Designing a nanobody against a C-GCAxxG-C-C family protein

The target is a C-GCAxxG-C-C family protein from Oscillospiraceae: MLEKRCVDYFGQDHNCSMSTFHGGCDEWGVSPCDQTMCVMRGYGGGFGCGNVCGALTGAIAALAAYYIRDPQQRSEAFSQAAAGVVADFKQAFGSEMCADIAPRYKSQGRRCDEVVALTARLMEKYKK

The starting nanobody, numbered sequentially rather than by an antibody scheme: EVQLVESGGGLVQAGGSLRLSCVASGIDISDDIMAWYRQPPGNERDWVATIGSSFTLYADSVKGRFTVSRDNAKNTLYLQMNSLEPEDTATYYCWDLETSIWGQGTLVTVSS

Predicted starting complex, target first:
Amino acid sequence: MLEKRCVDYFGQDHNCSMSTFHGGCDEWGVSPCDQTMCVMRGYGGGFGCGNVCGALTGAIAALAAYYIRDPQQRSEAFSQAAAGVVADFKQAFGSEMCADIAPRYKSQGRRCDEVVALTARLMEKYKK
Amino acid sequence: EVQLVESGGGLVQAGGSLRLSCVASGIDISDDIMAWYRQPPGNERDWVATIGSSFTLYADSVKGRFTVSRDNAKNTLYLQMNSLEPEDTATYYCWDLETSIWGQGTLVTVSS
Repeated sequence: MLEKRCVDYFGQDHNCSMSTFHGGCDEWGVSPCDQTMCVMRGYGGGFGCGNVCGALTGAIAALAAYYIRDPQQRSEAFSQAAAGVVADFKQAFGSEMCADIAPRYKSQGRRCDEVVALTARLMEKYKK
Repeated sequence: EVQLVESGGGLVQAGGSLRLSCVASGIDISDDIMAWYRQPPGNERDWVATIGSSFTLYADSVKGRFTVSRDNAKNTLYLQMNSLEPEDTATYYCWDLETSIWGQGTLVTVSS
């Protein structure tokens, strides 16, 4: 299950962005190289400064990796899926920003595992 | 057909309480992620609370005063609103993640 793959990675040495990206890639048969994983690490913690949630950026990256096989390719299917994921993410959490979301979990003594899990459900909902 | 129908809104004095209901039909909400939003007159729709299978989250403006819950037997989401303030005046909407559907809303008016 995509949700389990993503959450399992988050329980290892993956940040939220690496987790949704790698889990999506595994589920959809995409093999990221080490350099790509290094890139994804850079998006964790809202770019390290509480900006856009890493789980969301990893999900968008996984959808792009699935739909876009040529860097010069445009994909309406990717654009529609990404827009749906972003819209539903914002509805579920009231914001796309790590600085808004993460403190709510930390105040309860918890990590953002549920954010990773929800984001995986959105990836599955919007991927055809 | 999937529908969400809110009810329980009305006029209440400041300091009072109301309990809103959102009855779902056409889906089972037991494990779904659902949210309450509100739209004050002339303003944008603001997030209020989210409930999932194992968590609840609240906007800072309602934390400690509002409680989201659900009754699986009635397929119904609730918002218990205590210590109401005039600033809580809004149309309240429920939203379901799985279907991306909104209800039609229920009006809450808090008088001073």

All structures and effects of edits described here are computed predictions, not measurements.

Step 1. The variant assessed carries S54D and F55L in CDR2 and W95T in CDR3, and its predicted binding is weaker than that of the starting design, our baseline. In the baseline, the S54 backbone hydrogen-bonds to target R110, F55 lies against target E114, and W95 covers target D88, Q91 and A92. The variant has no reliable pose, and we cannot assign the loss to any single edit.

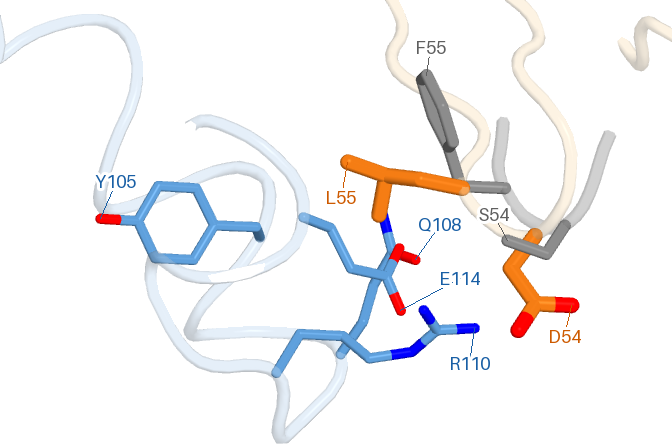
Binder edits F55L and S54D near target Y105, Q108, R110 and E114, with old side chains gray, new ones orange and target residues blue. Here and below, any dashes link polar atoms that lie close in one sampled model; the description keeps to bonds found in a majority of the models.

Step 2. Once L97P is made in CDR3, the predicted interaction is undermined. L97 rests on target L118 and L122, and its backbone hydrogen-bonds to target K125. Proline has less reach and constrains the backbone, which may explain why the variant cannot be placed with confidence.

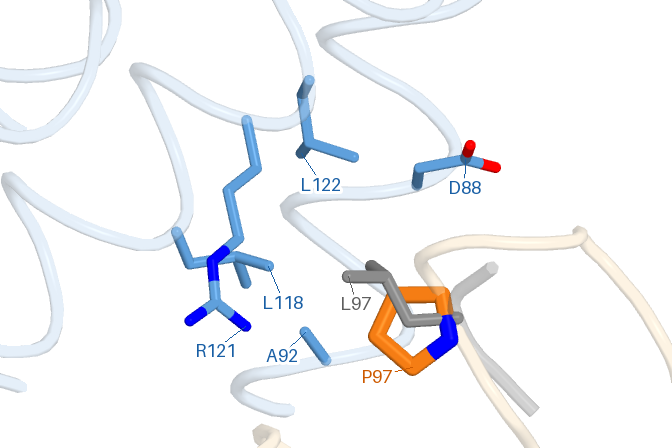
L97P beside target A92, L118, R121 and L122.

Step 3. Put simply, A35L, at the end of CDR1, makes the binder stick less tightly in the prediction. A35 only grazes target Q91, and the variant finds no convincing pose. There may be too little room here for leucine.

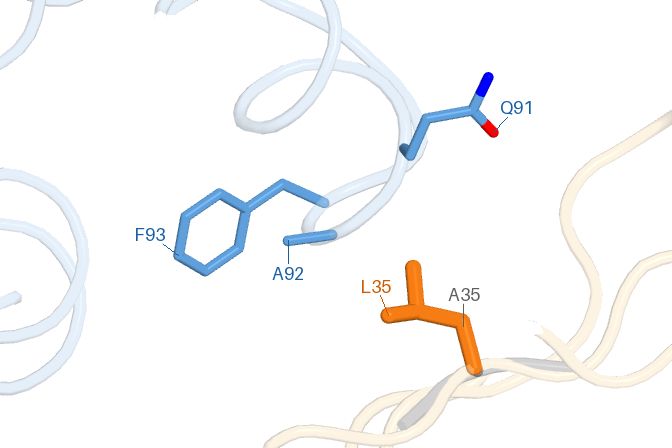
A35L laid onto the earlier design's pose, near target Q91, A92 and F93.

Step 4. For the CDR2 variant L57F, computed binding is weaker than the baseline's. L57 sits against the rings of target F93 and Y105. Phenylalanine is also hydrophobic, yet the pose becomes uncertain, suggesting that shape matters here.

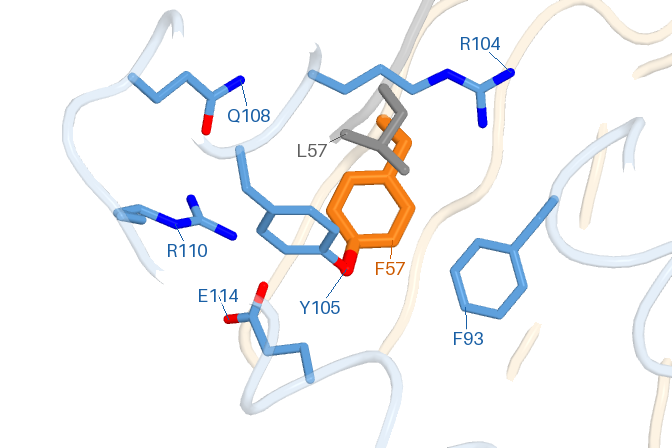
L57F among target F93, R104, Y105 and E114.

Step 5. With L97I in place, the modelled interaction suffers, and no dependable pose remains. Isoleucine matches leucine in size but branches closer to the backbone. It may therefore reach target L118 and L122 less well, or disturb the backbone bond to target K125.

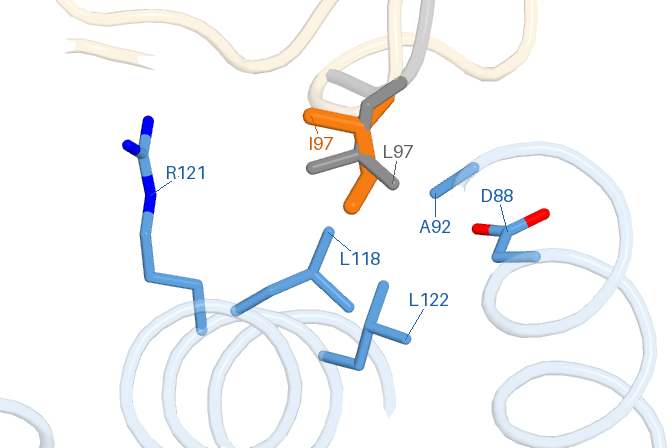
L97I facing target L118, R121 and L122.

Step 6. Y58N, in CDR2, leaves the binder predicted to stick about as before. Either side chain only brushes target R104. Elsewhere, binder F55 gains packing on target Y105 and L57 on target R104, while E98 loses its salt bridge to target R121. These shifts may offset each other, and the edit is not kept.

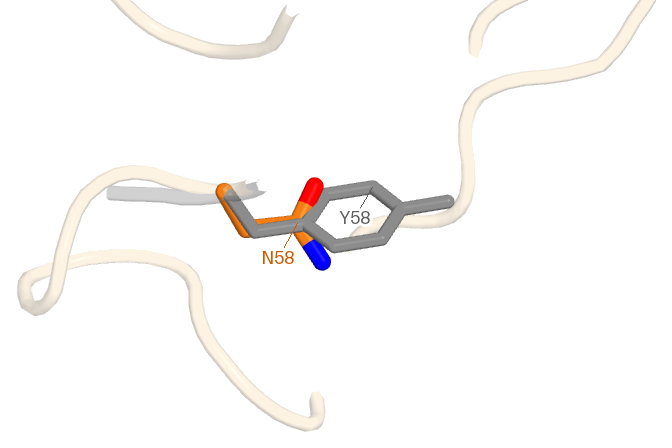
Y58N, with no target residue close enough to be drawn.

Step 7. Next we assess L57V, whose predicted binding falls below the baseline's. The variant has no trustworthy pose. Valine is shorter than leucine and may not reach target F93 and Y105, so shrinking this side chain fares poorly, as enlarging it did.

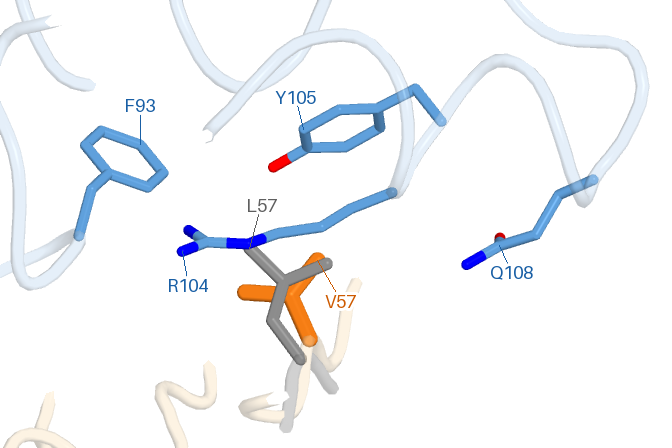
L57V near target F93, R104, Y105 and Q108.

Step 8. Once W95F is made, the computed interaction weakens, and the binder's placement becomes doubtful. Tryptophan spreads its fused rings over target D88, Q91 and A92. Phenylalanine's single ring probably covers too little of that helical surface.

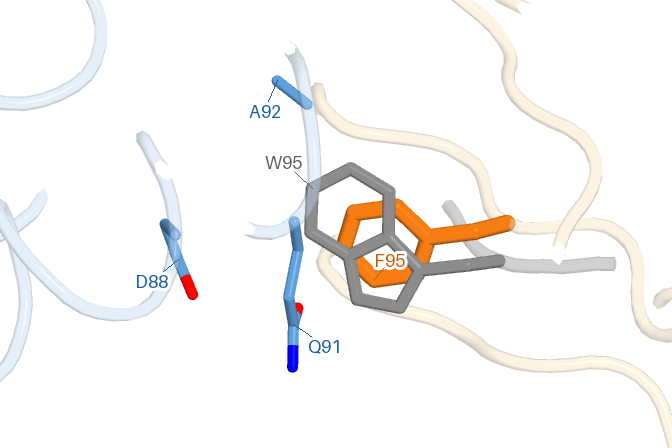
W95F opposite target D88, Q91 and A92.

Step 9. W95Y makes the binder hold the target less tightly in the model. Tyrosine offers a hydroxyl to the partly polar patch of target D88, Q91 and A92, but again no clear pose emerges. Tryptophan's breadth seems to matter more than simply having an aromatic ring or a hydrogen-bond donor.

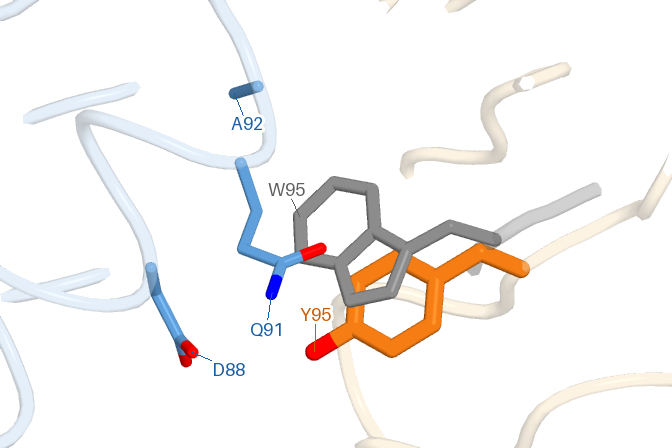
W95Y beside target D88, Q91 and A92.

Step 10. This variant combines D31Q and D32G in CDR1 with L97F, and its predicted binding is weaker than the baseline's. The edits remove D31's slight contact with target R121, take away the acid that pairs D32 with that arginine, and replace the leucine on target L118 and L122. With no settled pose, their effects cannot be separated.

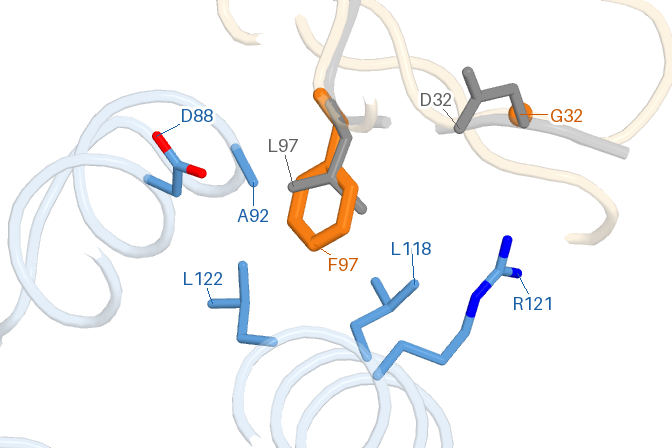
L97F and D32G with target A92, L118, R121 and L122.

Step 11. Once F55L is made alone, the predicted interaction is greatly strengthened. Where F55 lay against target E114, L55 nestles against target Y105, Q108 and R110, and its backbone hydrogen-bonds to E114. Leucine may fit among these side chains better than a rigid ring, letting CDR2 settle closer.

New backbone hydrogen bonds also join binder S54 to target E114 and binder D31 to target R121, and T50 packs against target A92. The salt bridges from D32 and E98 to target R121 disappear, so they seem dispensable. This variant becomes the baseline. Since step 1 also contained F55L, that loss probably came from its companion edits.

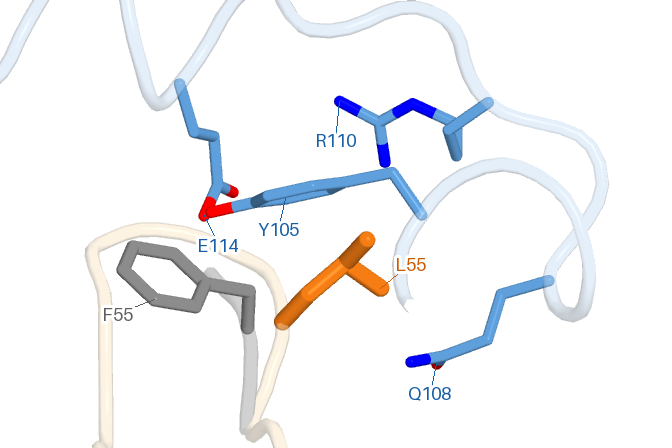
F55L among target Y105, Q108, R110 and E114.

Step 12. Put simply, D32N makes the binder stick far less tightly in the prediction. D32 now only skims target R121, and N32 has no steady contact with the target. So small a change in contacts does not explain so large a loss. The charge may act at a distance or support the shape of CDR1.

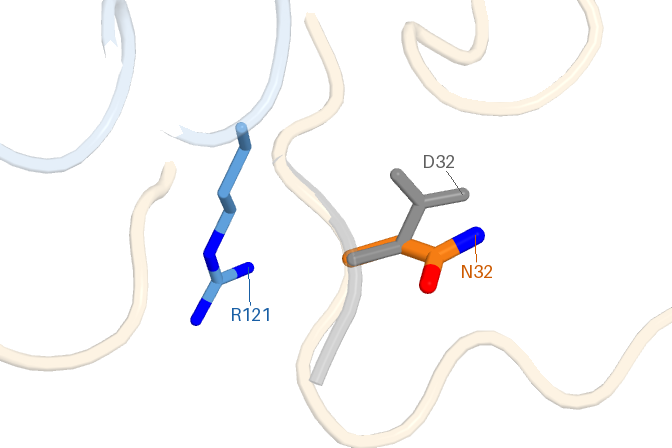
D32N near target R121.

Step 13. For the CDR3 variant E98Q, computed binding is stronger than the baseline's. The backbone hydrogen bond from position 98 to target K125 fades to a light touch, while binder S53 gains a backbone bond to target E114. Having lost its salt bridge, E98 may have had little use for a charge, though the local contacts do not explain the gain. E98Q joins the baseline.

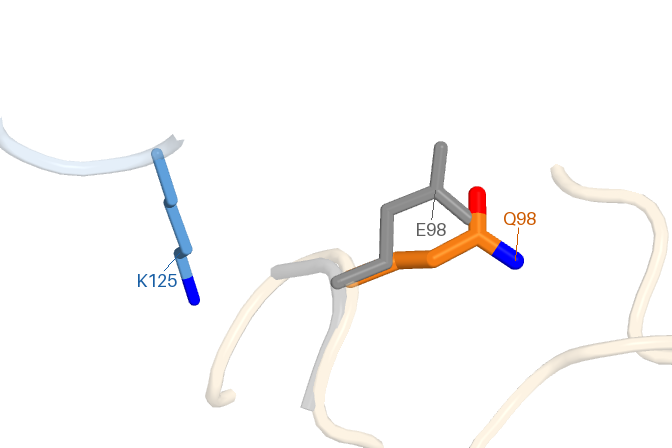
E98Q next to target K125.

Step 14. Once I33V in CDR1, S54D and L97F are made together, the modelled interaction is strengthened. V33 stays against target L118. D54 turns serine's hydrogen bond with target R110 into a salt bridge, a natural pairing of acid and arginine, and keeps the backbone bond to target E114. F97 retains leucine's packing on target L118, R121 and L122 and its backbone bond to K125, while the larger ring also reaches target A92.

Binder D31 loses its backbone bond to target R121, and L57 moves off target F93. All three edits are carried forward, with none credited alone. S54D and L97F each appeared earlier in a losing combination, so a group's result need not describe its members.

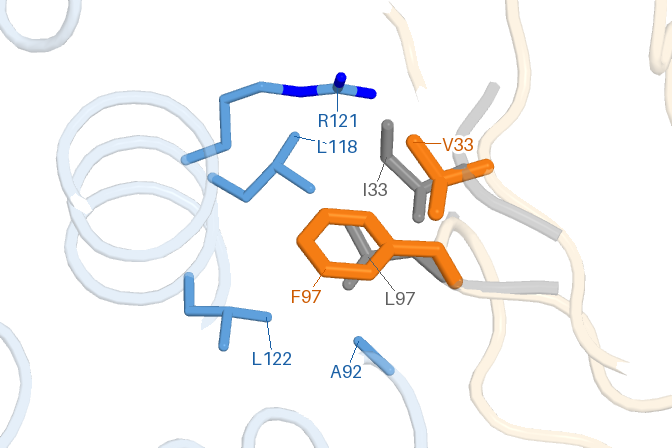
L97F and I33V against target A92, L118, R121 and L122.

Step 15. On this baseline, L57F makes the binder stick much less tightly in the model. Like leucine, the ring contacts target R104 and Y105, but binder S53 and D54 lose their hydrogen bonds to target E114. The extra bulk plausibly nudges CDR2 out of position.

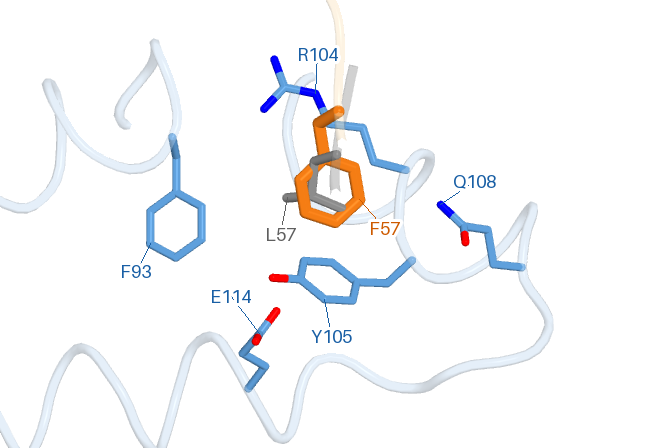
L57F beside target F93, R104, Y105 and E114.

Step 16. The D31S variant has predicted binding on par with the baseline's. D31 is only just in reach of target R121, and S31 makes no lasting contact. Unlike its neighbor D32, this aspartate seems to contribute little. The baseline is unchanged.

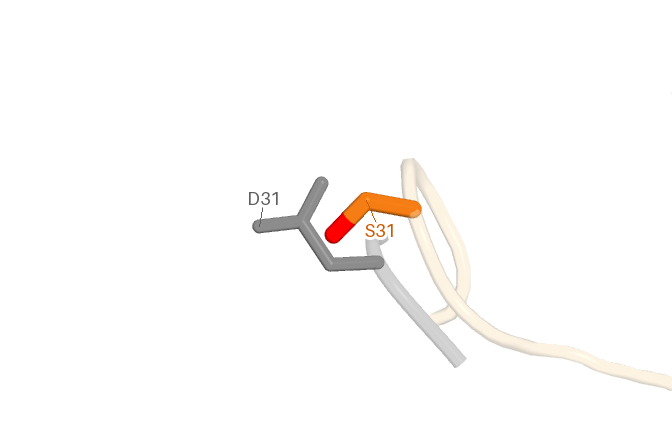
D31S, with no target residue near enough to be shown.

Step 17. Once L57H is made, the predicted interaction is severely undermined. Histidine keeps the packing on target R104 and Y105 and adds hydrogen bonds to target Y105 and E114, while binder D54 gains packing on E114. The contacts alone do not explain the loss. A polar ring may cost more to bury than its bonds repay, and the other substitutions here also suggest a preference for leucine's shape.

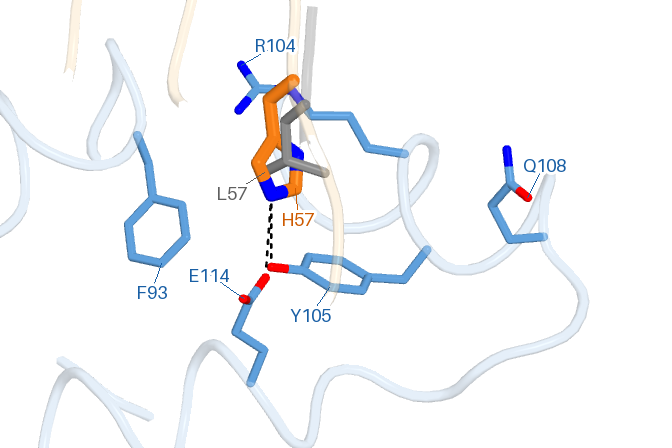
L57H among target F93, R104, Y105 and E114.

Step 18. Together, S53G and L55F in CDR2 and T99A in CDR3 make the binder stick far less tightly in the prediction, with no credible pose. Glycine lacks the hydroxyl that S53 offers target E114, phenylalanine replaces the leucine against target Y105, Q108 and R110, and T99 only grazed target K125. Step 11 makes L55F a likely contributor, but it is not isolated here. The baseline stands.

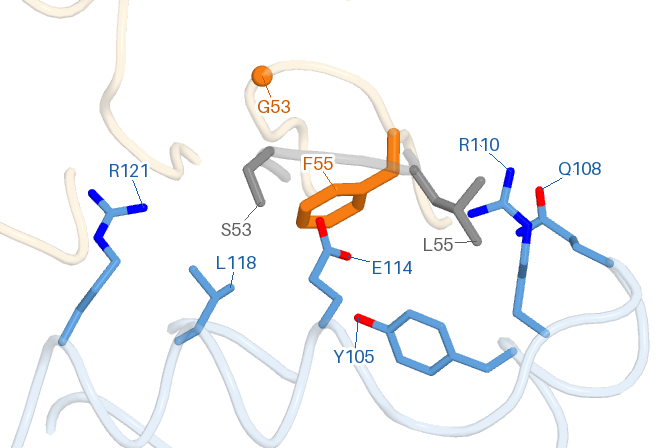
L55F and S53G laid onto the earlier design's pose, near target Y105, Q108, R110 and E114.

The best design is that of step 14, carrying I33V, S54D, F55L, L97F and E98Q. Its modelled interface is confident, and its predicted binding is far stronger than the starting design's.

Final sequence: EVQLVESGGGLVQAGGSLRLSCVASGIDISDDVMAWYRQPPGNERDWVATIGSDLTLYADSVKGRFTVSRDNAKNTLYLQMNSLEPEDTATYYCWDFQTSIWGQGTLVTVSS

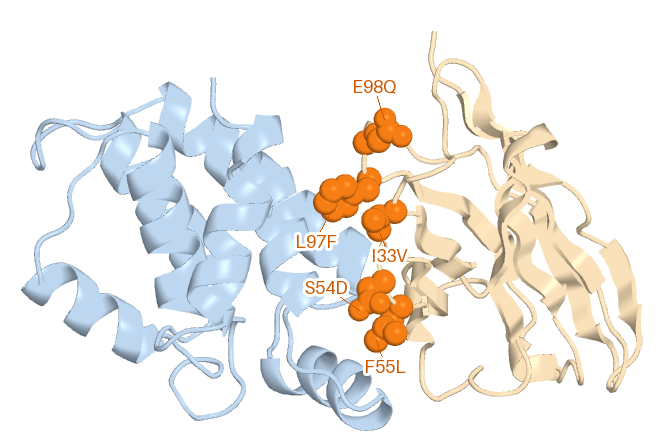
The final complex, with the target pale blue, the binder pale orange and side chains that differ from the start as orange spheres.

What does this target want from a binder? In CDR2, the predictions favor leucine at 55, against target Y105, Q108 and R110, and leucine at 57, against target R104 and Y105. Beside them, S53 and the D54 backbone hydrogen-bond to target E114, and the D54 acid pairs with target R110.

In CDR3, they favor tryptophan at 95 over target D88, Q91 and A92, leucine or phenylalanine at 97 against target L118 and L122, and neutral glutamine at 98. CDR1 supplies a small hydrophobic side chain at 33 for target L118. Other binder contacts were never varied: Y37 and W102 meet target Q91, W47 lies on target F93, G94 and R104, and T50 bonds to the target A92 backbone. Likewise, S100 hydrogen-bonds to target D88, K125 and Y126.

The predictions disfavor phenylalanine at binder position 55, rings or valine at 57, smaller aromatics at 95, proline or isoleucine at 97, leucine at 35 and asparagine in place of D32. Positions 31 and 58 tolerate the single edits tried. Overall, they favor side chains that fit closely over those that merely add bulk or hydrogen bonds.